Scientist: The target is the ribonuclease P protein component from Aquificota.

Target sequence: METLKGKEIKNILSQPLPKVKTKTFIAIFKGNNLGFPRFAFIVSKKLSKKAVERNRAKRLLKEAIRKEYQFFENLSFDIVFIGRKFILNSKLQDVLKDIETFLKTLREKDEKIFNKSD

Starting binder sequence: DKEVRKMLKKAKKEAKELAKTSKNPEAFKELRERVERFMKSKKKSDEKVQEFLFLLRLRANRLLKEEKQ

Computed backbone of the complex, before any changes:
């Protein structure tokens, strides 16, 4: 699993990019030309001042993406996952459900633009 | 921005037509590049345009995978 570096993260966060908001995270995403995805996982000190809680939340995000990597592995985009308050008391299954929601949202947007009559 | 909204509306109509008439991922890449050039020439940035550009990438990538099946 490839990760984004601080410079690349700052570049993504400074742009008006699309977002998908779920209970446990916000996903911000941008196309790349690499042929594979890159990820960043951010849990702010504003969310929790306890490093143990922030590190657990980052681990939950990373673990959930690893389990679902087959759905991402050939997609050419960069994704920044930002933990939301709800993740502090979540389990892996809660984050996995939200990844499914994220993927479903992307599919719905694709269908609206390409497949639906308006 | 009115100019950007008008371009995006036209580009979305073109994308719908491409989806009906083409399985060629290159056609979606070419549309994406035209929209990118328009935004660069106007020195503008727009969240909805970025989302559309991303969805064009996603569509092209899916078509490439279907080609290999």
């Amino acid at each position: 699993m490839e990760t984004l570096k601080g410079k690349e993260i700052k570049n993504i966060l400074s742009q008006p990019l699309p977002k998908v908001k779920t209970k446990t995270f916000i996903a911000i995403f941008k196309g790349n030309n690499l042929g594979f995805p890159r990820f960043a996982f951010i849990v702010s000190k504003k969310l929790s001042k306890k490093a143990v809680e922030r590190n657990r939340a980052k681990r939950l995000l990373k673990e959930a993406i690893r389990k679902e990597y087959q759905f991402f592995e050939n997609l050419s985009f960069d994704i920044v996952f930002i933990g939301r308050k709800f993740i502090l008391n979540s389990k892996l299954q809660d984050v996995l459900k939200d990844i499914e929601t994220f993927l479903k949202t992307l599919r719905e947007k694709d269908e609206k633009i390409f497949n639906k009559s308006d | 921005d009115k100019e950007v909204r008008k371009m995006l509306k036209k580009a979305k109509k073109e994308a719908k037509e491409l989806a009906k008439t083409s399985k060629n991922p290159e056609a979606f890449k070419e549309l994406r590049e035209r929209v990118e050039r328009f935004m660069k020439s106007k020195k503008k940035s727009d969240e909805k345009v970025q989302e559309f550009l991303f969805l064009l990438r996603l569509r092209a990538n899916r078509l490439l995978k279907e080609e290999k099946q």

Colleague: All the structures and outcomes here are computed predictions, and none has been checked by experiment.

Scientist: The first trial is L58Q, in the binder's third helix, where the leucine rests against the target's L75. What happens?

Colleague: The swap is predicted to be highly advantageous, and it is carried forward in the best design so far. Glutamine keeps the L75 contact and adds a hydrogen bond to the target's S76 backbone. Its amide probably satisfies a polar group that leucine cannot, which may outweigh the bond lost between the binder's N61 and the target's N74 backbone.

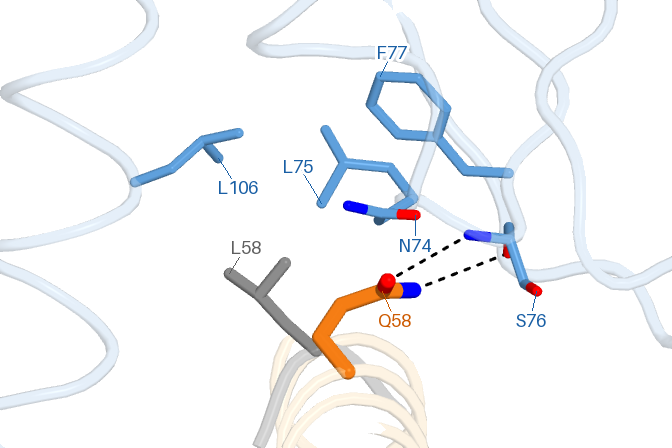
L58Q near the target's L75 and S76, with the old side chain gray, the new one orange and target residues blue. Throughout, dashed lines are the polar contacts of just the one model drawn; the discussion ignores those that don't recur across predictions.

Scientist: What about L55W, on the same helix? That leucine touches the target's K109, D110 and I113.

Colleague: It is predicted to be damaging, so leucine stays. Tryptophan also reaches the target's L106 and F114, but the binder's F54 loses touch with L106. The bulky ring may gain its contacts by disturbing the fit of its neighbors.

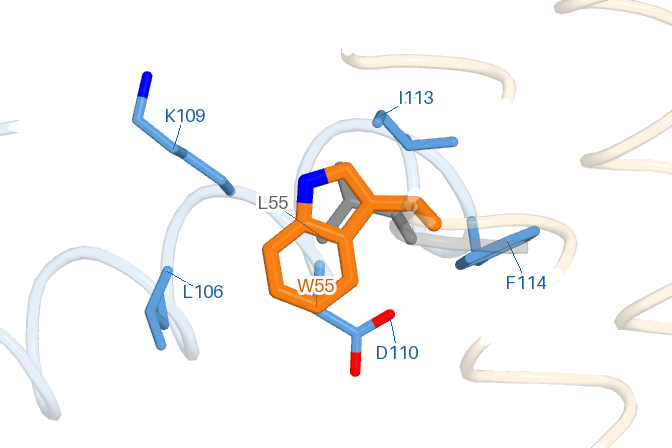
L55W among the target's L106, K109, D110, I113 and F114.

Scientist: Farther along, the binder's N61 now hydrogen-bonds to the target's S76. How does N61Q fare?

Colleague: This one is predicted to be tolerated, with essentially no change, and is not adopted. The longer glutamine lies against S76 without the hydrogen bond, which suggests that the bond contributes little.

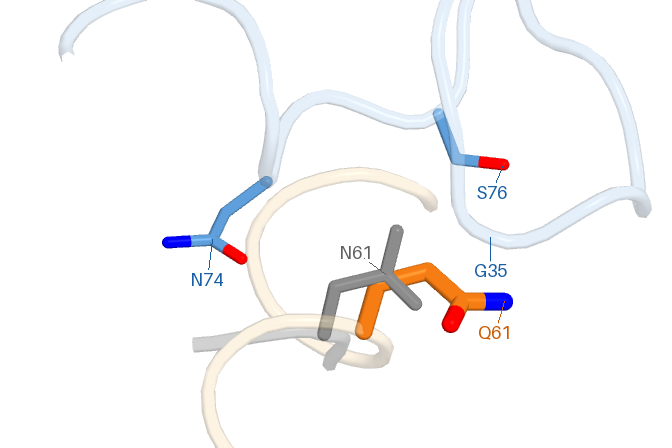
N61Q beside the target's N74 and S76.

Scientist: The binder's E51, in the third helix, contacts the target's P18 and forms a salt bridge with K109. And with E51D?

Colleague: The prediction is that it is severely damaging. The binder can no longer be placed reliably, so there are no new contacts to read. Aspartate keeps the charge but is one carbon shorter and less suited to a helix, so reach or helix stability may be the problem.

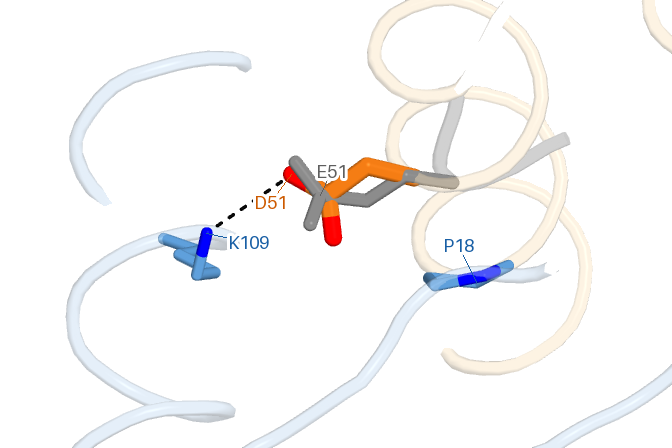
E51D with the target's P18 and K109.

Scientist: Next is A15T+F54Y. The binder's A15, in the first helix, touches the target's F114, while F54, in the third, sits against F29, F77 and L106.

Colleague: Together they are predicted to be very damaging, and the binding arrangement becomes uncertain. Tyrosine may push a hydroxyl into a hydrophobic patch, or the branched threonine may crowd F114. This trial cannot separate the two.

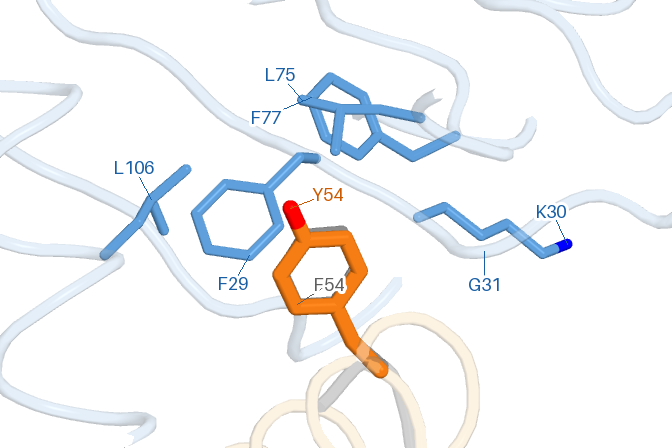
F54Y near the target's F29, F77 and L106.

Scientist: D46E lengthens a binder loop residue just before the third helix. The aspartate only grazes the target's P16.

Colleague: That swap is predicted to be strongly damaging, leaving no dependable model of the complex. So slight a contact doesn't explain it. Aspartate often caps the start of a helix, so its role might lie within the binder.

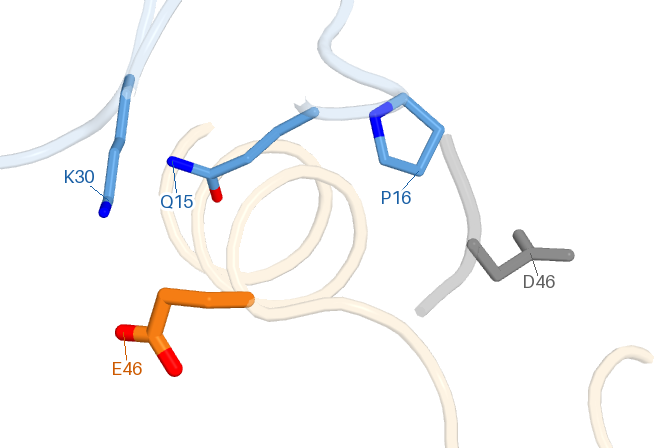
D46E, laid onto the earlier design's pose, near the target's Q15, P16 and K30.

Scientist: How about L55T+L56F? The binder's L55 meets the target's K109, D110 and I113, and its neighbor L56 meets F114.

Colleague: The pair is predicted to be badly damaging, with no convincing placement on the target. Threonine offers less hydrophobic surface and favors helices less, while phenylalanine needs more room. Either could spoil the fit against the target's helix.

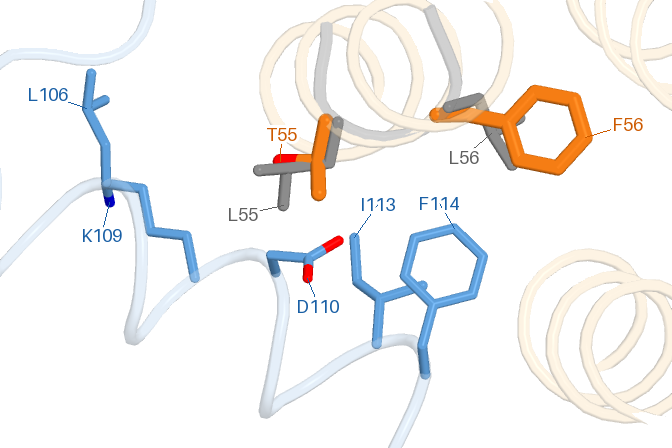
L55T+L56F facing the target's K109, D110, I113 and F114.

Scientist: Then comes F28L+F54Y. The binder's F28, in the second helix, touches the target's F114, and F54 still lies on F29, F77 and L106.

Colleague: A heavily damaging effect is predicted, and the docking is unclear. Both trials containing F54Y go this way, which casts suspicion on the hydroxyl. It is never tried alone, though, and shrinking F28 could also loosen the packing around F114.

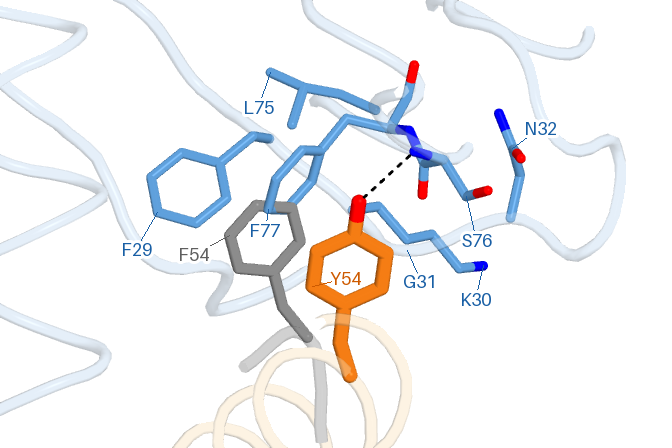
F54Y with the target's F29, G31 and F77.

Scientist: What does L55R do by itself, replacing the leucine that touches the target's K109, D110 and I113?

Colleague: It is predicted to be severely damaging, and no trustworthy complex emerges. Arginine could in principle pair with D110, but it also brings positive charge close to K109. The site seems to prefer a compact hydrophobic group, which can lie against I113 and the carbon stem of the lysine.

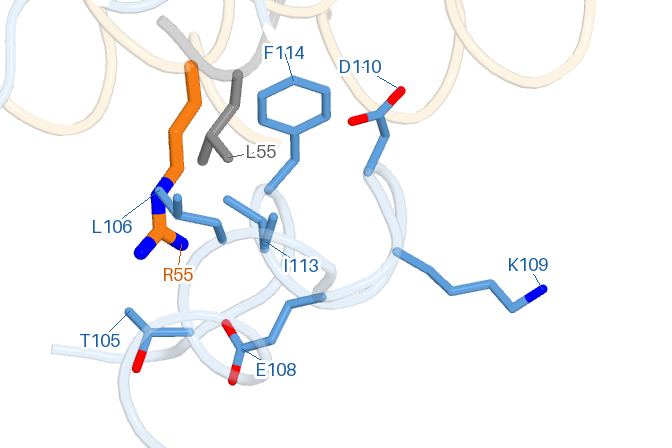
L55R near the target's K109, D110 and I113.

Scientist: Take S45R+R59M. The binder's loop residue S45 touches the target's P16. R59, in the third helix, forms a salt bridge with D110 and leans on F114.

Colleague: This combination is predicted to be very damaging, leaving the binder's position unresolved. Methionine cannot make the salt bridge, which is a plausible cause, but a large arginine beside P16 could also be responsible.

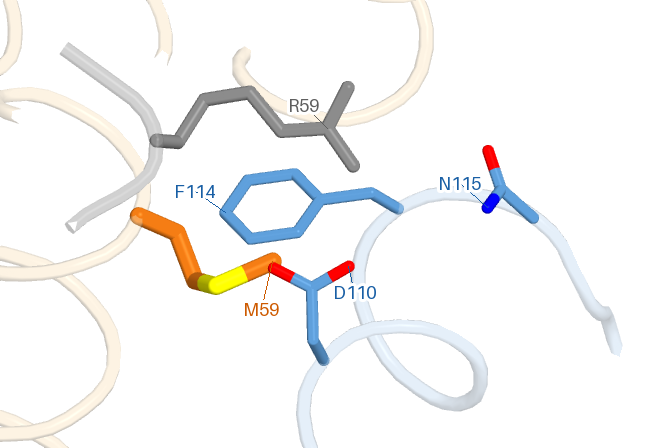
R59M, laid onto the earlier design's pose, near the target's D110, F114 and N115.

Scientist: And E51W+K65R? The binder's E51 has its P18 contact and K109 salt bridge, while K65, late in the third helix, touches the target's N74.

Colleague: These swaps are predicted to be advantageous, and both join L58Q in the best design so far. Tryptophan gives up the salt bridge but spreads across the target's P18, V20, F29, L106 and K109. Arginine keeps the N74 contact and adds a hydrogen bond to its backbone. Covering that largely hydrophobic patch and gaining the bond could both help, so neither swap gets sole credit.

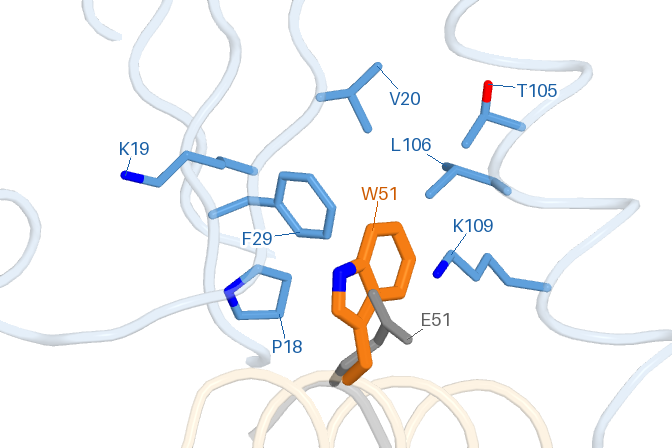
E51W among the target's P18, V20, F29, L106 and K109.

Scientist: In that design, the binder's F54 rests on the target's F29, G31 and F77. What comes of F54N?

Colleague: It is predicted to be strongly damaging. Asparagine hydrogen-bonds to the backbone of F29 and G31 and touches F29 and K30, but it loses F77. The new bonds apparently cannot replace an aromatic ring packed against the target's phenylalanines.

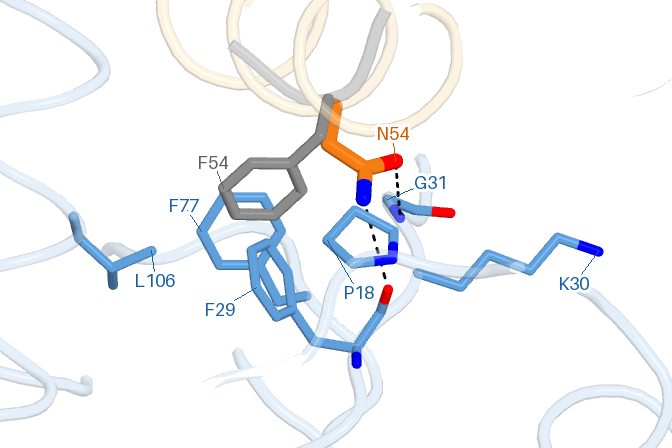
F54N beside the target's F29, K30, G31 and F77.

Scientist: Next is F52Y+L55F, both in the binder's third helix. F52 touches the target's I113, and L55 now touches K109, D110 and F114.

Colleague: The prediction for the pair is damaging. Tyrosine keeps I113, and phenylalanine adds L106 and I113 to the leucine's contacts, but the binder's R59 loses its salt bridge to D110. Extra bulk at 55 may be unsettling the fit, as with tryptophan, although F52Y could contribute.

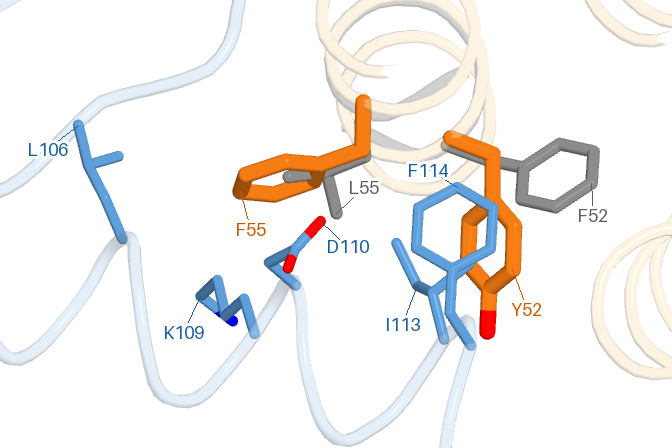
F52Y+L55F near the target's L106, K109, D110, I113 and F114.

Scientist: What about E47L+F54L? The binder's E47, early in the third helix, only brushes the target's stretch from P16 to K19, and F54 has its F29, G31 and F77 contacts.

Colleague: They are predicted to be highly damaging together. L47 settles against the target's L17 and P18, and L54 touches F29, K30 and F77, while the binder's S45 and Q50 lose P16 and L17 respectively. Leucine may be a poor substitute for the flat ring at 54, but E47L clouds that reading.

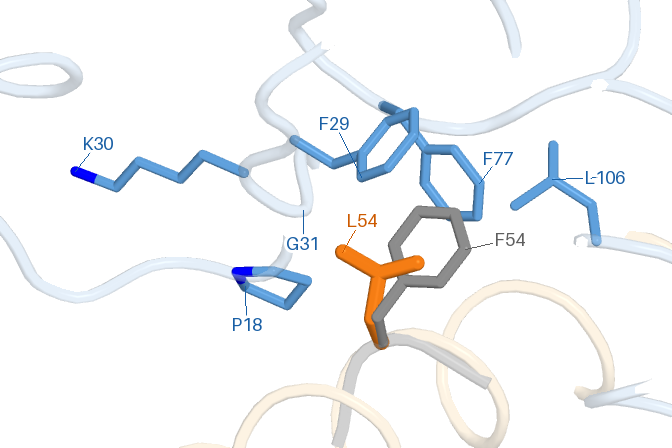
F54L with the target's F29, K30, G31 and F77.

Scientist: Now A19Q+L55F. The binder's A19, in the first helix, touches the target's F114, as does L55 along with K109 and D110.

Colleague: This trial is predicted to be damaging. Glutamine keeps F114 and phenylalanine again adds L106 and I113, yet the binder's F28 comes away from F114 and Q50 from L17. Either larger side chain might nudge the binder out of place. More contacts at 55 again fail to give a better design.

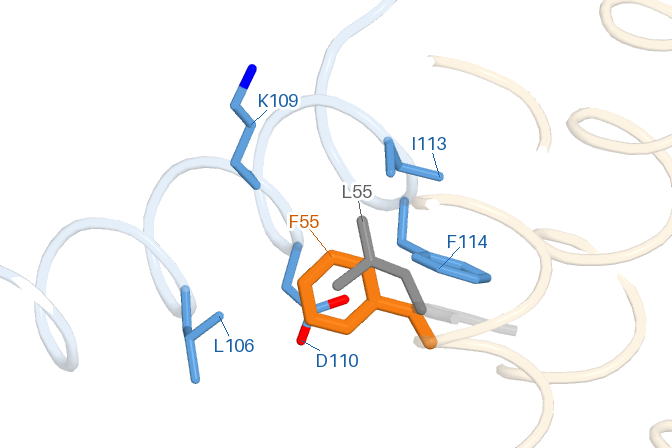
L55F against the target's L106, K109, D110, I113 and F114.

Scientist: How does W51Y+L55D fare? The binder's W51 covers the target's P18, V20, F29, L106 and K109, with L55 against K109, D110 and F114.

Colleague: It is predicted to be severely damaging, and the complex cannot be modelled with any certainty. Aspartate puts a negative charge near D110 and removes hydrophobic surface, while tyrosine offers a smaller ring than tryptophan. Their shares of the loss are unknown.

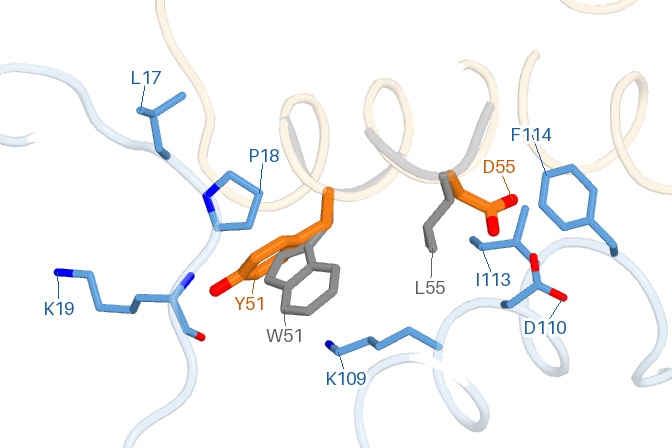
W51Y+L55D, laid onto the earlier design's pose, near the target's P18, K109, D110 and F114.

Scientist: N61Q returns, now alongside W51 and R65. The asparagine still hydrogen-bonds to the target's S76.

Colleague: Once more it is predicted to be tolerated, making no real difference, and asparagine is kept. Glutamine again trades the bond for simple contact with S76, so either amide seems adequate here.

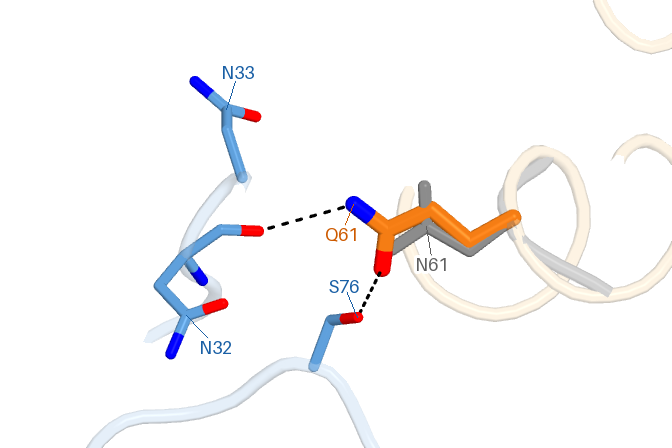
N61Q near the target's N32, N33 and S76.

Scientist: And Q58K+R59N? The binder's Q58 touches the target's S76 and bonds to its backbone, while R59 pairs with D110 and contacts F114.

Colleague: The two are predicted to be very damaging, with no reliable binding arrangement. Lysine lacks glutamine's ability to both donate and accept hydrogen bonds, and asparagine is short and uncharged. Both polar anchors are probably compromised, though either swap might account for the result.

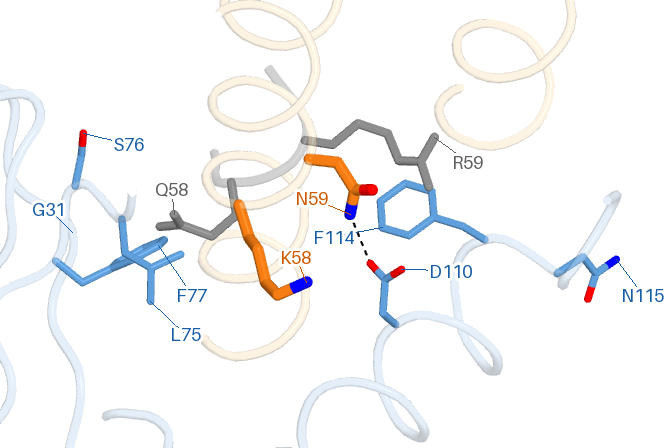
Q58K+R59N, near the target's S76, D110 and F114.

Scientist: Which design comes out best overall?

Colleague: The one carrying E51W+L58Q+K65R. It is predicted to be far better than the start, and its interface is modelled with confidence.

Final binder sequence: DKEVRKMLKKAKKEAKELAKTSKNPEAFKELRERVERFMKSKKKSDEKVQWFLFLLRQRANRLLREEKQ

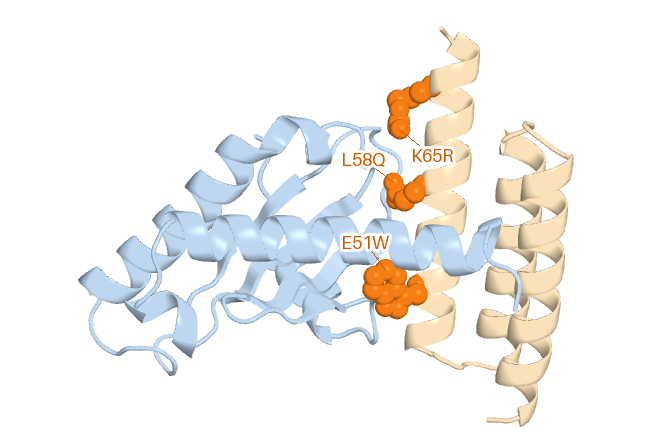
The whole final complex, with the target pale blue, the binder pale orange and the side chains that differ from the start as orange spheres.

Scientist: So what does this target want from a binder?

Colleague: The predictions favor an interface carried by the binder's third helix, with hydrophobic side chains matched in size to their sites. That means phenylalanine at 54 against the target's F29 and F77, leucine at 55 against its helix around K109, and a broad tryptophan at 51 over P18, V20, F29 and L106. The binder's A15, A19, F28, F52 and L56 gather around the target's I113 and F114, though none is tested alone.

Polar groups are favored farther along: glutamine at 58 for the target's S76 backbone, arginine at 59 for D110, and arginine at 65 for the N74 backbone. Of these, only Q58 is supported by a single swap, and R65 shares its evidence with W51. Position 61 accepts either amide.

The predictions argue against bulky rings or charges at 55, a small polar residue at 54, shortening 51 to aspartate, and lengthening D46 to glutamate. Extra contacts or hydrogen bonds are not enough when a well-fitting hydrophobic side chain is given up to make them.